Scientist: The starting design is a nanobody against the ribonuclease VapC from Hyphomicrobiales.

The target sequence is: MVVLLDTNVVSALRRPERQDIAFRTCLAGIDSETSFLSAITIMELRFGVQQEQKRNPIFSADLEKWLNEVVLINYSGRILPFDTAVALRTGTLATPNKRPSSDAMIAATALEHRLTVVTRNISNFESLGVPCLNPWAFQG

The nanobody sequence is: DVQLVESGGGLVQPGGSLRLSCAASESIARIKAIAWYRQGPGEQRELVAVIFRDGSTAYADSVKGRFTISRDNAKNMVYLLMSNLRPEDTAVYYCNRVGGKPWGQGTQVTVSS

A model of the two together, with the target as the first chain:
Amino acid sequence: MVVLLDTNVVSALRRPERQDIAFRTCLAGIDSETSFLSAITIMELRFGVQQEQKRNPIFSADLEKWLNEVVLINYSGRILPFDTAVALRTGTLATPNKRPSSDAMIAATALEHRLTVVTRNISNFESLGVPCLNPWAFQG
Amino acid sequence: DVQLVESGGGLVQPGGSLRLSCAASESIARIKAIAWYRQGPGEQRELVAVIFRDGSTAYADSVKGRFTISRDNAKNMVYLLMSNLRPEDTAVYYCNRVGGKPWGQGTQVTVSS
């Protein structure tokens, strides 16, 4: 299975020992070499670092180190760009009077590359017509 | 594909103990995760316990503190030690690599007074 990991899954993988049996078992069944990220997820993780800097600067520094030394290293070559083709597809997913959400951008990335989205937020992605899987509801 | 064969099931009284065995046809040393599942009468198969290549484990809430998964890479065996068994633990137990197919025949565990 070739997958696109949503931001909440990547965040959970920072502390896999804190996740339940369903999540840990699901992710163990997914080959890391066929796991991709959207550049939008990188944007979201970097925004999270920024938001924590005023609240908890020590934790923010830990998150930044993790992003730079773990996420960007482990997924080197497997971070998919938000290019023109993905942007055009994202535009078809937006509803009138609303700007496309990050979920829409991630969904469009998955649709363009024929990937399954791994996410906690199944309903957000199912409504956008992308195949998805909730690792916290994994039954084997 | 590695073949996994379950054994060690049987009839046991409530509060008793039982050890299930899972014999692999090939080396399990490189398998990322091997899990025990169970399926009770009229129920869907559910995840019970998992052991990862690094030796770490995780358990379903219903069995935490009572079941212990372990492995012996030299013997290509995975075990499930079940203690303080309850009638609701009655099920066919299956062992498989995570994401693996096909499923084995399983081994029946019956907890009854």
């Amino acid at each position: 299975m070739v997958v696109l990991l949503d931001t909440n899954v990547v965040s959970a993988l920072r502390r896999p020992e804190r996740q339940d049996i369903a999540f840990r078992t699901c992710l163990a069944g997914i080959d890391s070499e066929t796991s991709f990220l959207s550049a939008i997820t990188i944007m979201e993780l970097r925004f999270g670092v920024q938001q924590e800097q005023k609240r908890n600067p020590i934790f923010s520094a830990d998150l930044e180190k993790w992003l730079n030394e773990v996420v960007l290293i482990n997924y080197s070559g497997r971070i998919l760009p938000f290019d023109t083709a993905v942007a055009l597809r994202t535009g078809t997913l937006a509803t009138p009077n609303k700007r496309p959400s990050s979920d829409a951008m991630i969904a469009a990335t998955a649709l363009e590359h024929r990937l399954t989205v791994v996410t906690r937020n199944i309903s957000n992605f199912e409504s956008l017509g992308v195949p998805c899987l909730n690792p916290w509801a994994f039954q084997g | 594909d590695v073949q996994l064969v379950e054994s060690g099931g049987g009839l046991v009284q409530p509060g008793g103990s039982l050890r299930l065995s899972c014999a692999a046809s090939e080396s399990i040393a490189r398998i990322k995760a091997i899990a025990w599942y169970r399926q009770g009468p009229g129920e869907q198969r559910e995840l019970v316990a998992v052991i990862f290549r690094d030796g770490s484990t995780a358990y379903a809430d219903s069995v935490k503190g009572r079941f212990t998964i372990s492995r012996d890479n030299a013997k290509n065996m995975v075990y499930l030690l079940m203690s303080n068994l309850r009638p609701e633990d009655t099920a066919v137990y299956y062992c498989n690599r995570v994401g693996g197919k096909p499923w084995g025949q399983g081994t029946q565990v019956t907890v009854s007074s």

How does it sit?

Colleague: The structures and binding outcomes here all come from computation, and none is measured. Numbering runs sequentially along each chain, without an antibody scheme.

The nanobody lies against a target helix. Its framework Leu47 covers the target's Ile21 and Thr25. In CDR2, Val50 meets Ile21, Ala58 meets Ile21 and Arg24, and Phe52 rests on Arg24 and Ala28. Ser56 and the backbone of Thr57 hydrogen-bond to Arg24. Lys32 in CDR1 forms a salt bridge with the target's Asp31, Val98 in CDR3 leans on Thr25, and framework Tyr37 reaches the target's terminal Gly140.

Scientist: What does Y59W do in CDR2?

Colleague: This variant is predicted to bind worse. Tyrosine only grazes the target's Ile21, and the larger tryptophan does the same, so the contacts don't explain the drop. The start remains our working design.

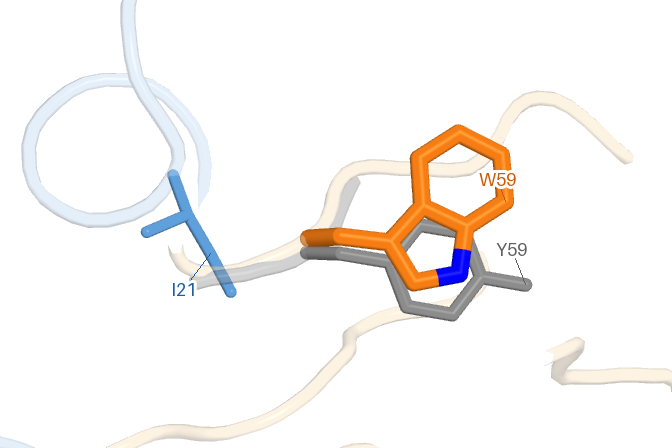
Y59W beside the target's Ile21, with the old side chain gray, the new one orange and target residues blue. In every panel, a dashed line is a polar contact in that particular model; only those that persist from model to model count as bonds in the text.

Scientist: And A58I, next door?

Colleague: The swap is expected to reduce affinity. Isoleucine keeps alanine's contacts with the target's Ile21 and Arg24, while the binder's Val50 gains Thr25 and Ala60 gains Ile21. But Arg24 loses its hydrogen bonds to Ser56 and Thr57 and its packing with Phe52, and the binder's Lys64 brings a like charge near it. In this setting, those costs seem to outweigh the added packing.

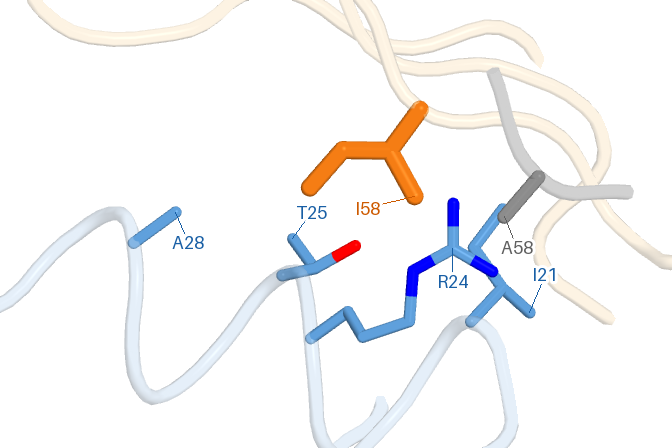
A58I with the target's Ile21, Arg24, Thr25 and Ala28.

Scientist: How does F52R fare?

Colleague: It is predicted to bind worse. Arginine still lies against the target's Ala28 but gives up the ring's contact with Arg24, perhaps because the positive charges repel. Some packing appears elsewhere, yet the binder's Ser56 loses its hydrogen bond, and Val50 and Ala58 come off Ile21.

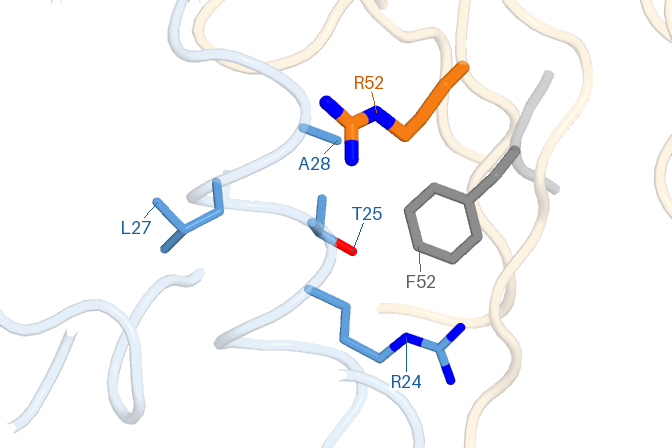
F52R with the target's Arg24, Thr25, Leu27 and Ala28.

Scientist: Suppose we combine F52L, T57Q and V98E.

Colleague: That variant is predicted to bind far worse, and the model cannot place it reliably. The swaps alter residues that meet the target's Arg24, Ala28 and Thr25. A charged glutamate may be a poor substitute for valine's packing, but no single swap can be blamed.

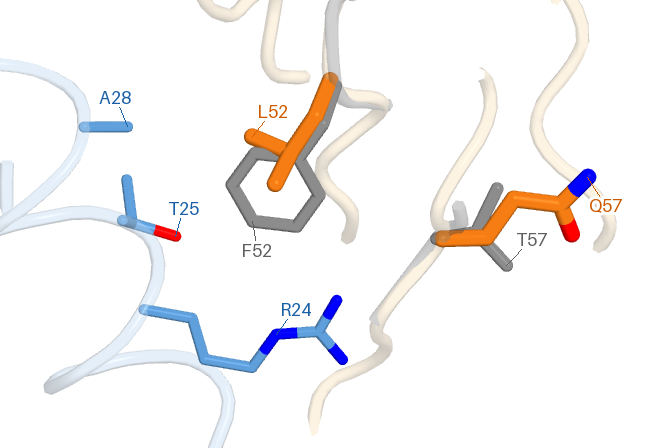
F52L and T57Q overlaid on the earlier design's pose, with the target's Arg24, Thr25 and Ala28.

Scientist: What about F52L alone?

Colleague: It is expected to reduce affinity, though less severely. Where phenylalanine covers the target's Arg24 and Ala28, leucine only brushes Ala28. With these neighbors, the smaller side chain apparently leaves useful surface uncovered.

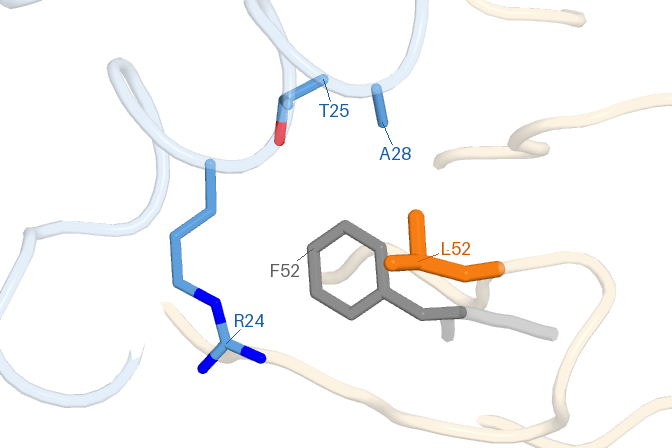
F52L with the target's Arg24, Thr25 and Ala28.

Scientist: Over in CDR1, what comes of K32L?

Colleague: This swap is expected to reduce affinity sharply, and no dependable binding arrangement emerges. Leucine has no charge with which to replace lysine's salt bridge to the target's Asp31, so that pairing may help hold the nanobody in place. We still have the start as our working design.

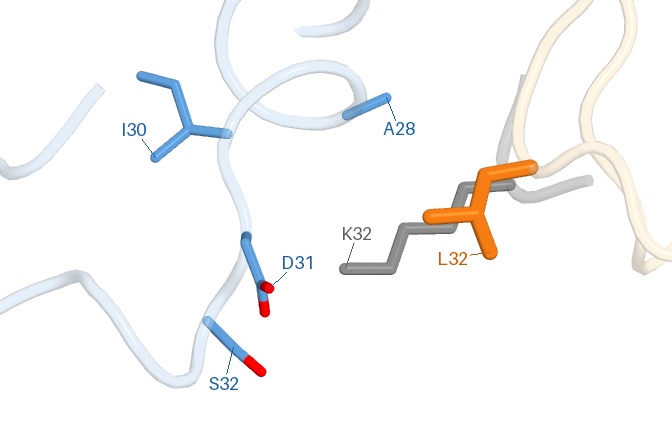
K32L with the target's Ala28, Ile30, Asp31 and Ser32.

Scientist: What happens with G99N in CDR3?

Colleague: The variant is predicted to bind better and becomes the working design. Glycine has no steady contact with the target, whereas asparagine lightly touches Gly29, Phe138 and Gly140. The binder's neighboring Val98 also settles against Phe138. CDR3 now engages more of the target's C-terminal tail, which plausibly accounts for the gain.

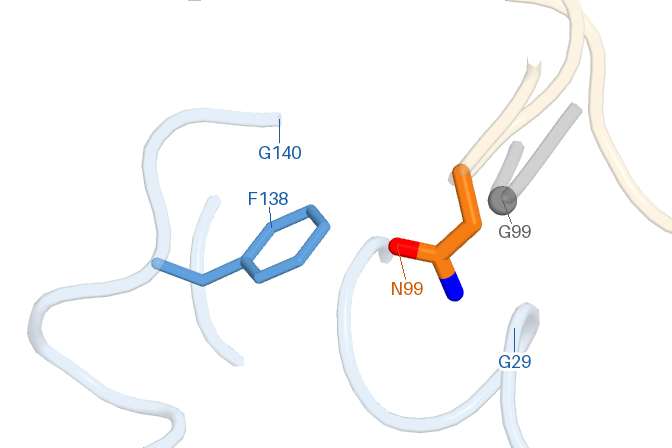
G99N with the target's Gly29, Phe138 and Gly140.

Scientist: From there, how do K32R, A58R and Y59R do together?

Colleague: They are expected to reduce affinity greatly, leaving the binder's placement uncertain. In the working design, Lys32 only skims the target around Asp31, Ala58 lies against Ile21 and Arg24, and Tyr59 grazes Ile21. Long, positive side chains near Arg24 could crowd and repel it, though the swaps can't be separated. None is kept.

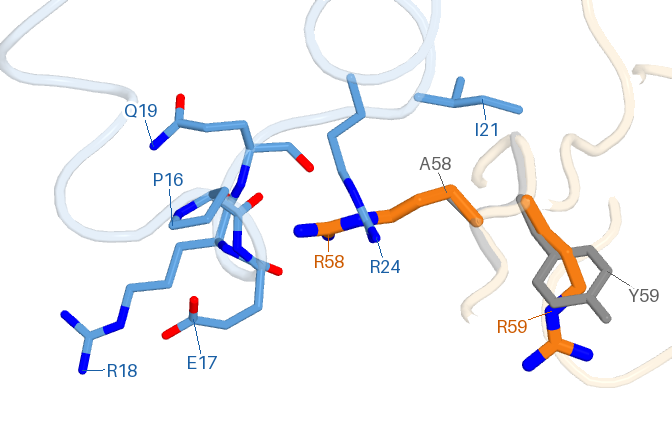
A58R and Y59R overlaid on the earlier design's pose, with the target's Pro16, Glu17, Arg18, Gln19, Ile21 and Arg24.

Scientist: And I34L with F52L and A58I?

Colleague: This combination is predicted to bind better, so all three swaps enter the working design. Position 34 in CDR1 has no steady target contact before or after. Leu52 holds the target's Ala28 but not Arg24, and Ile58 covers Ile21 and Arg24. The binder's Val50 gains Thr25, Ala60 gains Ile21, and Asn99 nestles against Phe138. Thr57 loses its hydrogen bond, and Val98 loses a contact with the target's Gly29.

Scientist: Yet F52L and A58I are each predicted to bind worse on the starting design.

Colleague: Yes, so context matters. A smaller residue at 52 might accommodate a larger one at 58, but Leu34 and Asn99 are present too, and no variant isolates the cause.

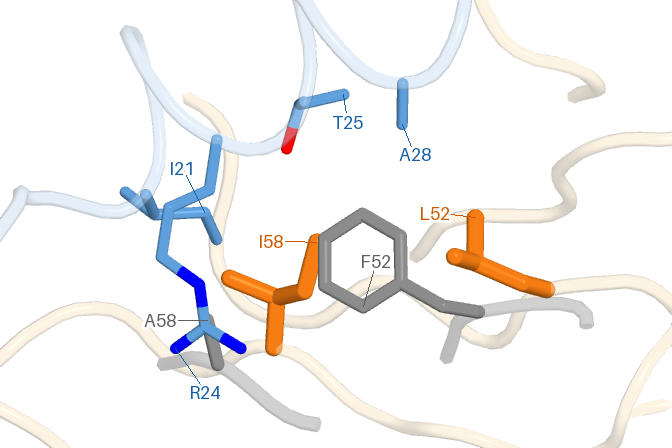
A58I and F52L with the target's Ile21, Arg24, Thr25 and Ala28.

Scientist: What does N99T bring?

Colleague: It is predicted to bind much worse, with no trustworthy model of the complex. Asparagine rests against the target's Phe138. Threonine is also polar, but it is shorter and branches next to the backbone, so it may miss that contact or reshape the loop. Asn99 stays.

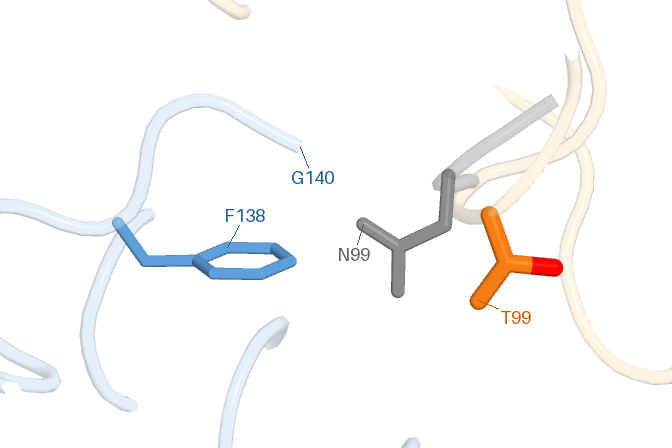
N99T overlaid on the earlier design's pose, with the target's Phe138 and Gly140.

Scientist: How about V98D?

Colleague: Aspartate there is expected to reduce affinity steeply, and the binder finds no convincing position. Valine lies against the target's Thr25 and Phe138. A carboxylate would probably have to shed water there with no positive partner to compensate. We keep Val98.

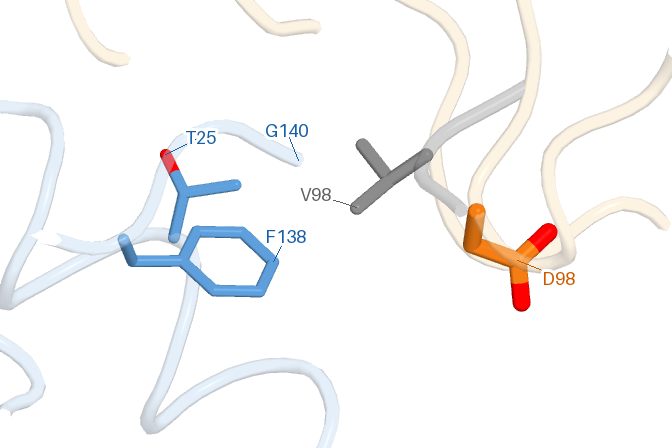
V98D overlaid on the earlier design's pose, with the target's Thr25, Phe138 and Gly140.

Scientist: Back in CDR2, what is the effect of L52A?

Colleague: The variant is predicted to bind far worse, and its docking is unresolved. Leucine reaches the target's Ala28, while alanine's methyl group likely falls short and leaves a gap. The working design is unchanged.

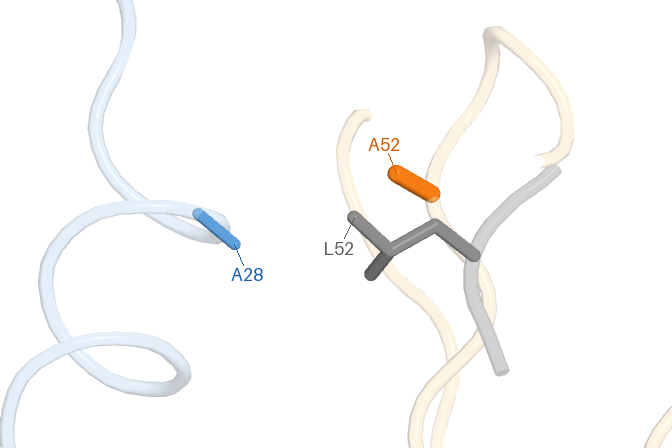
L52A with the target's Ala28.

Scientist: And A33L in CDR1?

Colleague: That swap is expected to enhance affinity, and it joins the working design. Alanine makes no steady contact, but leucine extends onto the target's Ala28, while the binder's Leu52 eases away from it. The target's alanine is small and nonpolar, and Leu33 seems better placed to cover it.

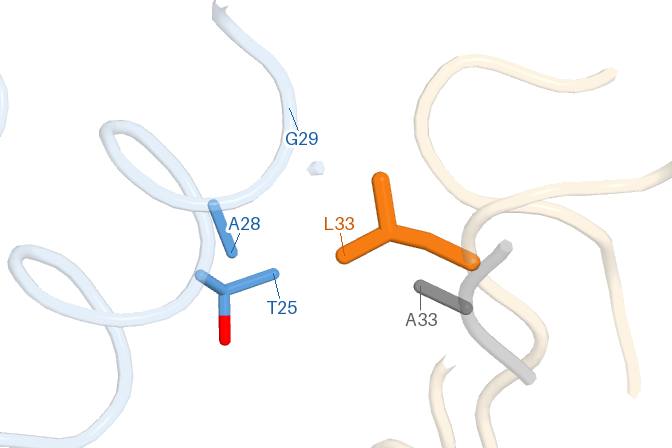
A33L with the target's Thr25, Ala28 and Gly29.

Scientist: What do K32V, I58P and V98L do as a set?

Colleague: The variant is predicted to bind much worse, with no reliable fit to the target. Valine can make neither Lys32's salt bridge to the target's Asp31 nor its hydrogen bond to the backbone of Ala28. Proline constrains the backbone where Ile58 meets Ile21 and Arg24, and leucine changes the shape presented to Thr25 and Phe138. Any of these could contribute, and none carries forward.

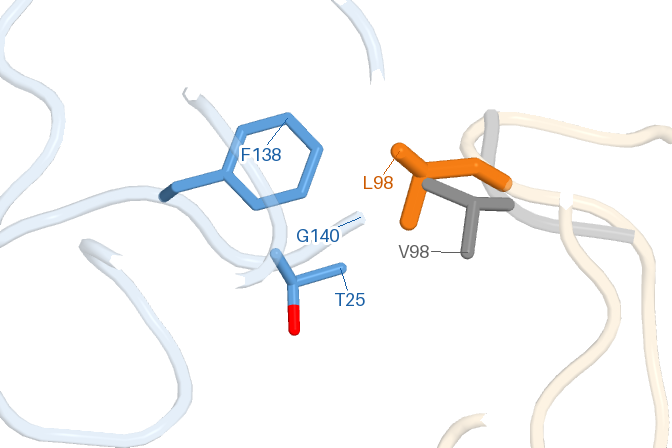
V98L overlaid on the earlier design's pose, with the target's Thr25, Phe138 and Gly140.

Scientist: What if L52F restores the original ring?

Colleague: It is expected to reduce affinity. Phenylalanine sits more fully on the target's Ala28 than leucine does, and the target's Gly140 gains packing with Tyr37 and a backbone hydrogen bond with Asn99. However, the binder's Lys32 loses its salt bridge to Asp31, and Ala60 leaves Ile21. With Leu33 and Ile58 present, the ring may nudge the binder away from more valuable contacts. Leu52 stays.

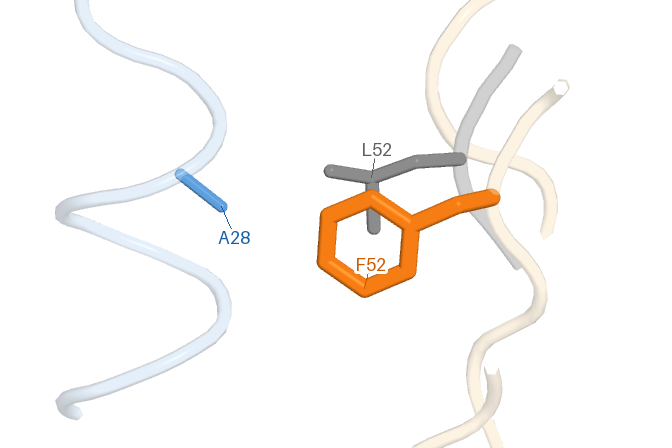
L52F with the target's Ala28.

Scientist: Which design comes out best overall?

Colleague: The one carrying A33L, I34L, F52L, A58I and G99N. It is predicted to bind far better than the start, and its interface is modelled with confidence.

Its sequence is: DVQLVESGGGLVQPGGSLRLSCAASESIARIKLLAWYRQGPGEQRELVAVILRDGSTIYADSVKGRFTISRDNAKNMVYLLMSNLRPEDTAVYYCNRVNGKPWGQGTQVTVSS

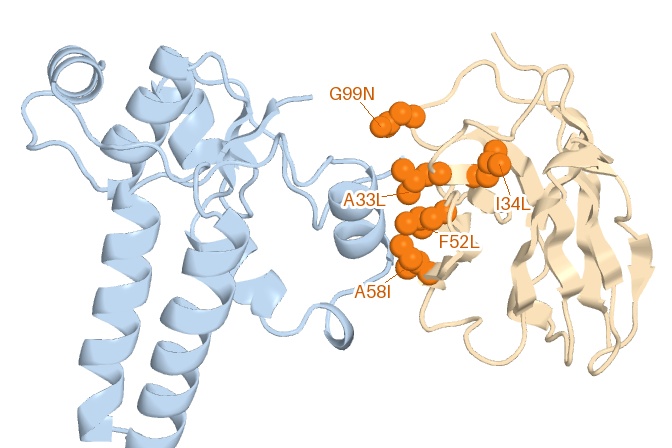
The whole final complex, with the target pale blue, the binder pale orange and the side chains that differ from the start as orange spheres.

Scientist: So what does this target want from a binder?

Colleague: The predictions favor nonpolar cover along the target helix. The binder's Leu47 and Val50 lie over Ile21 and Thr25, Ile58 over Ile21 and Arg24, Ala60 over Ile21, and Leu33 over Ala28. Position 52 does best with a sizable hydrophobic residue matched to its neighbors: phenylalanine at the start, leucine in the final setting.

Beyond the helix, they favor lysine at binder position 32, paired with the target's Asp31 and bonded to the Ala28 backbone. Val98 spans the target's Thr25 and Phe138, Asn99 joins it against Phe138, and framework Gln44 hydrogen-bonds to the target's Gln139.

They disfavor replacing Lys32 with a nonpolar residue, an acid at 98, threonine at 99, tryptophan at 59, and alanine or arginine at 52. More positive charge near the target's Arg24 also looks unhelpful, and the binder's Lys64 already sits close to it.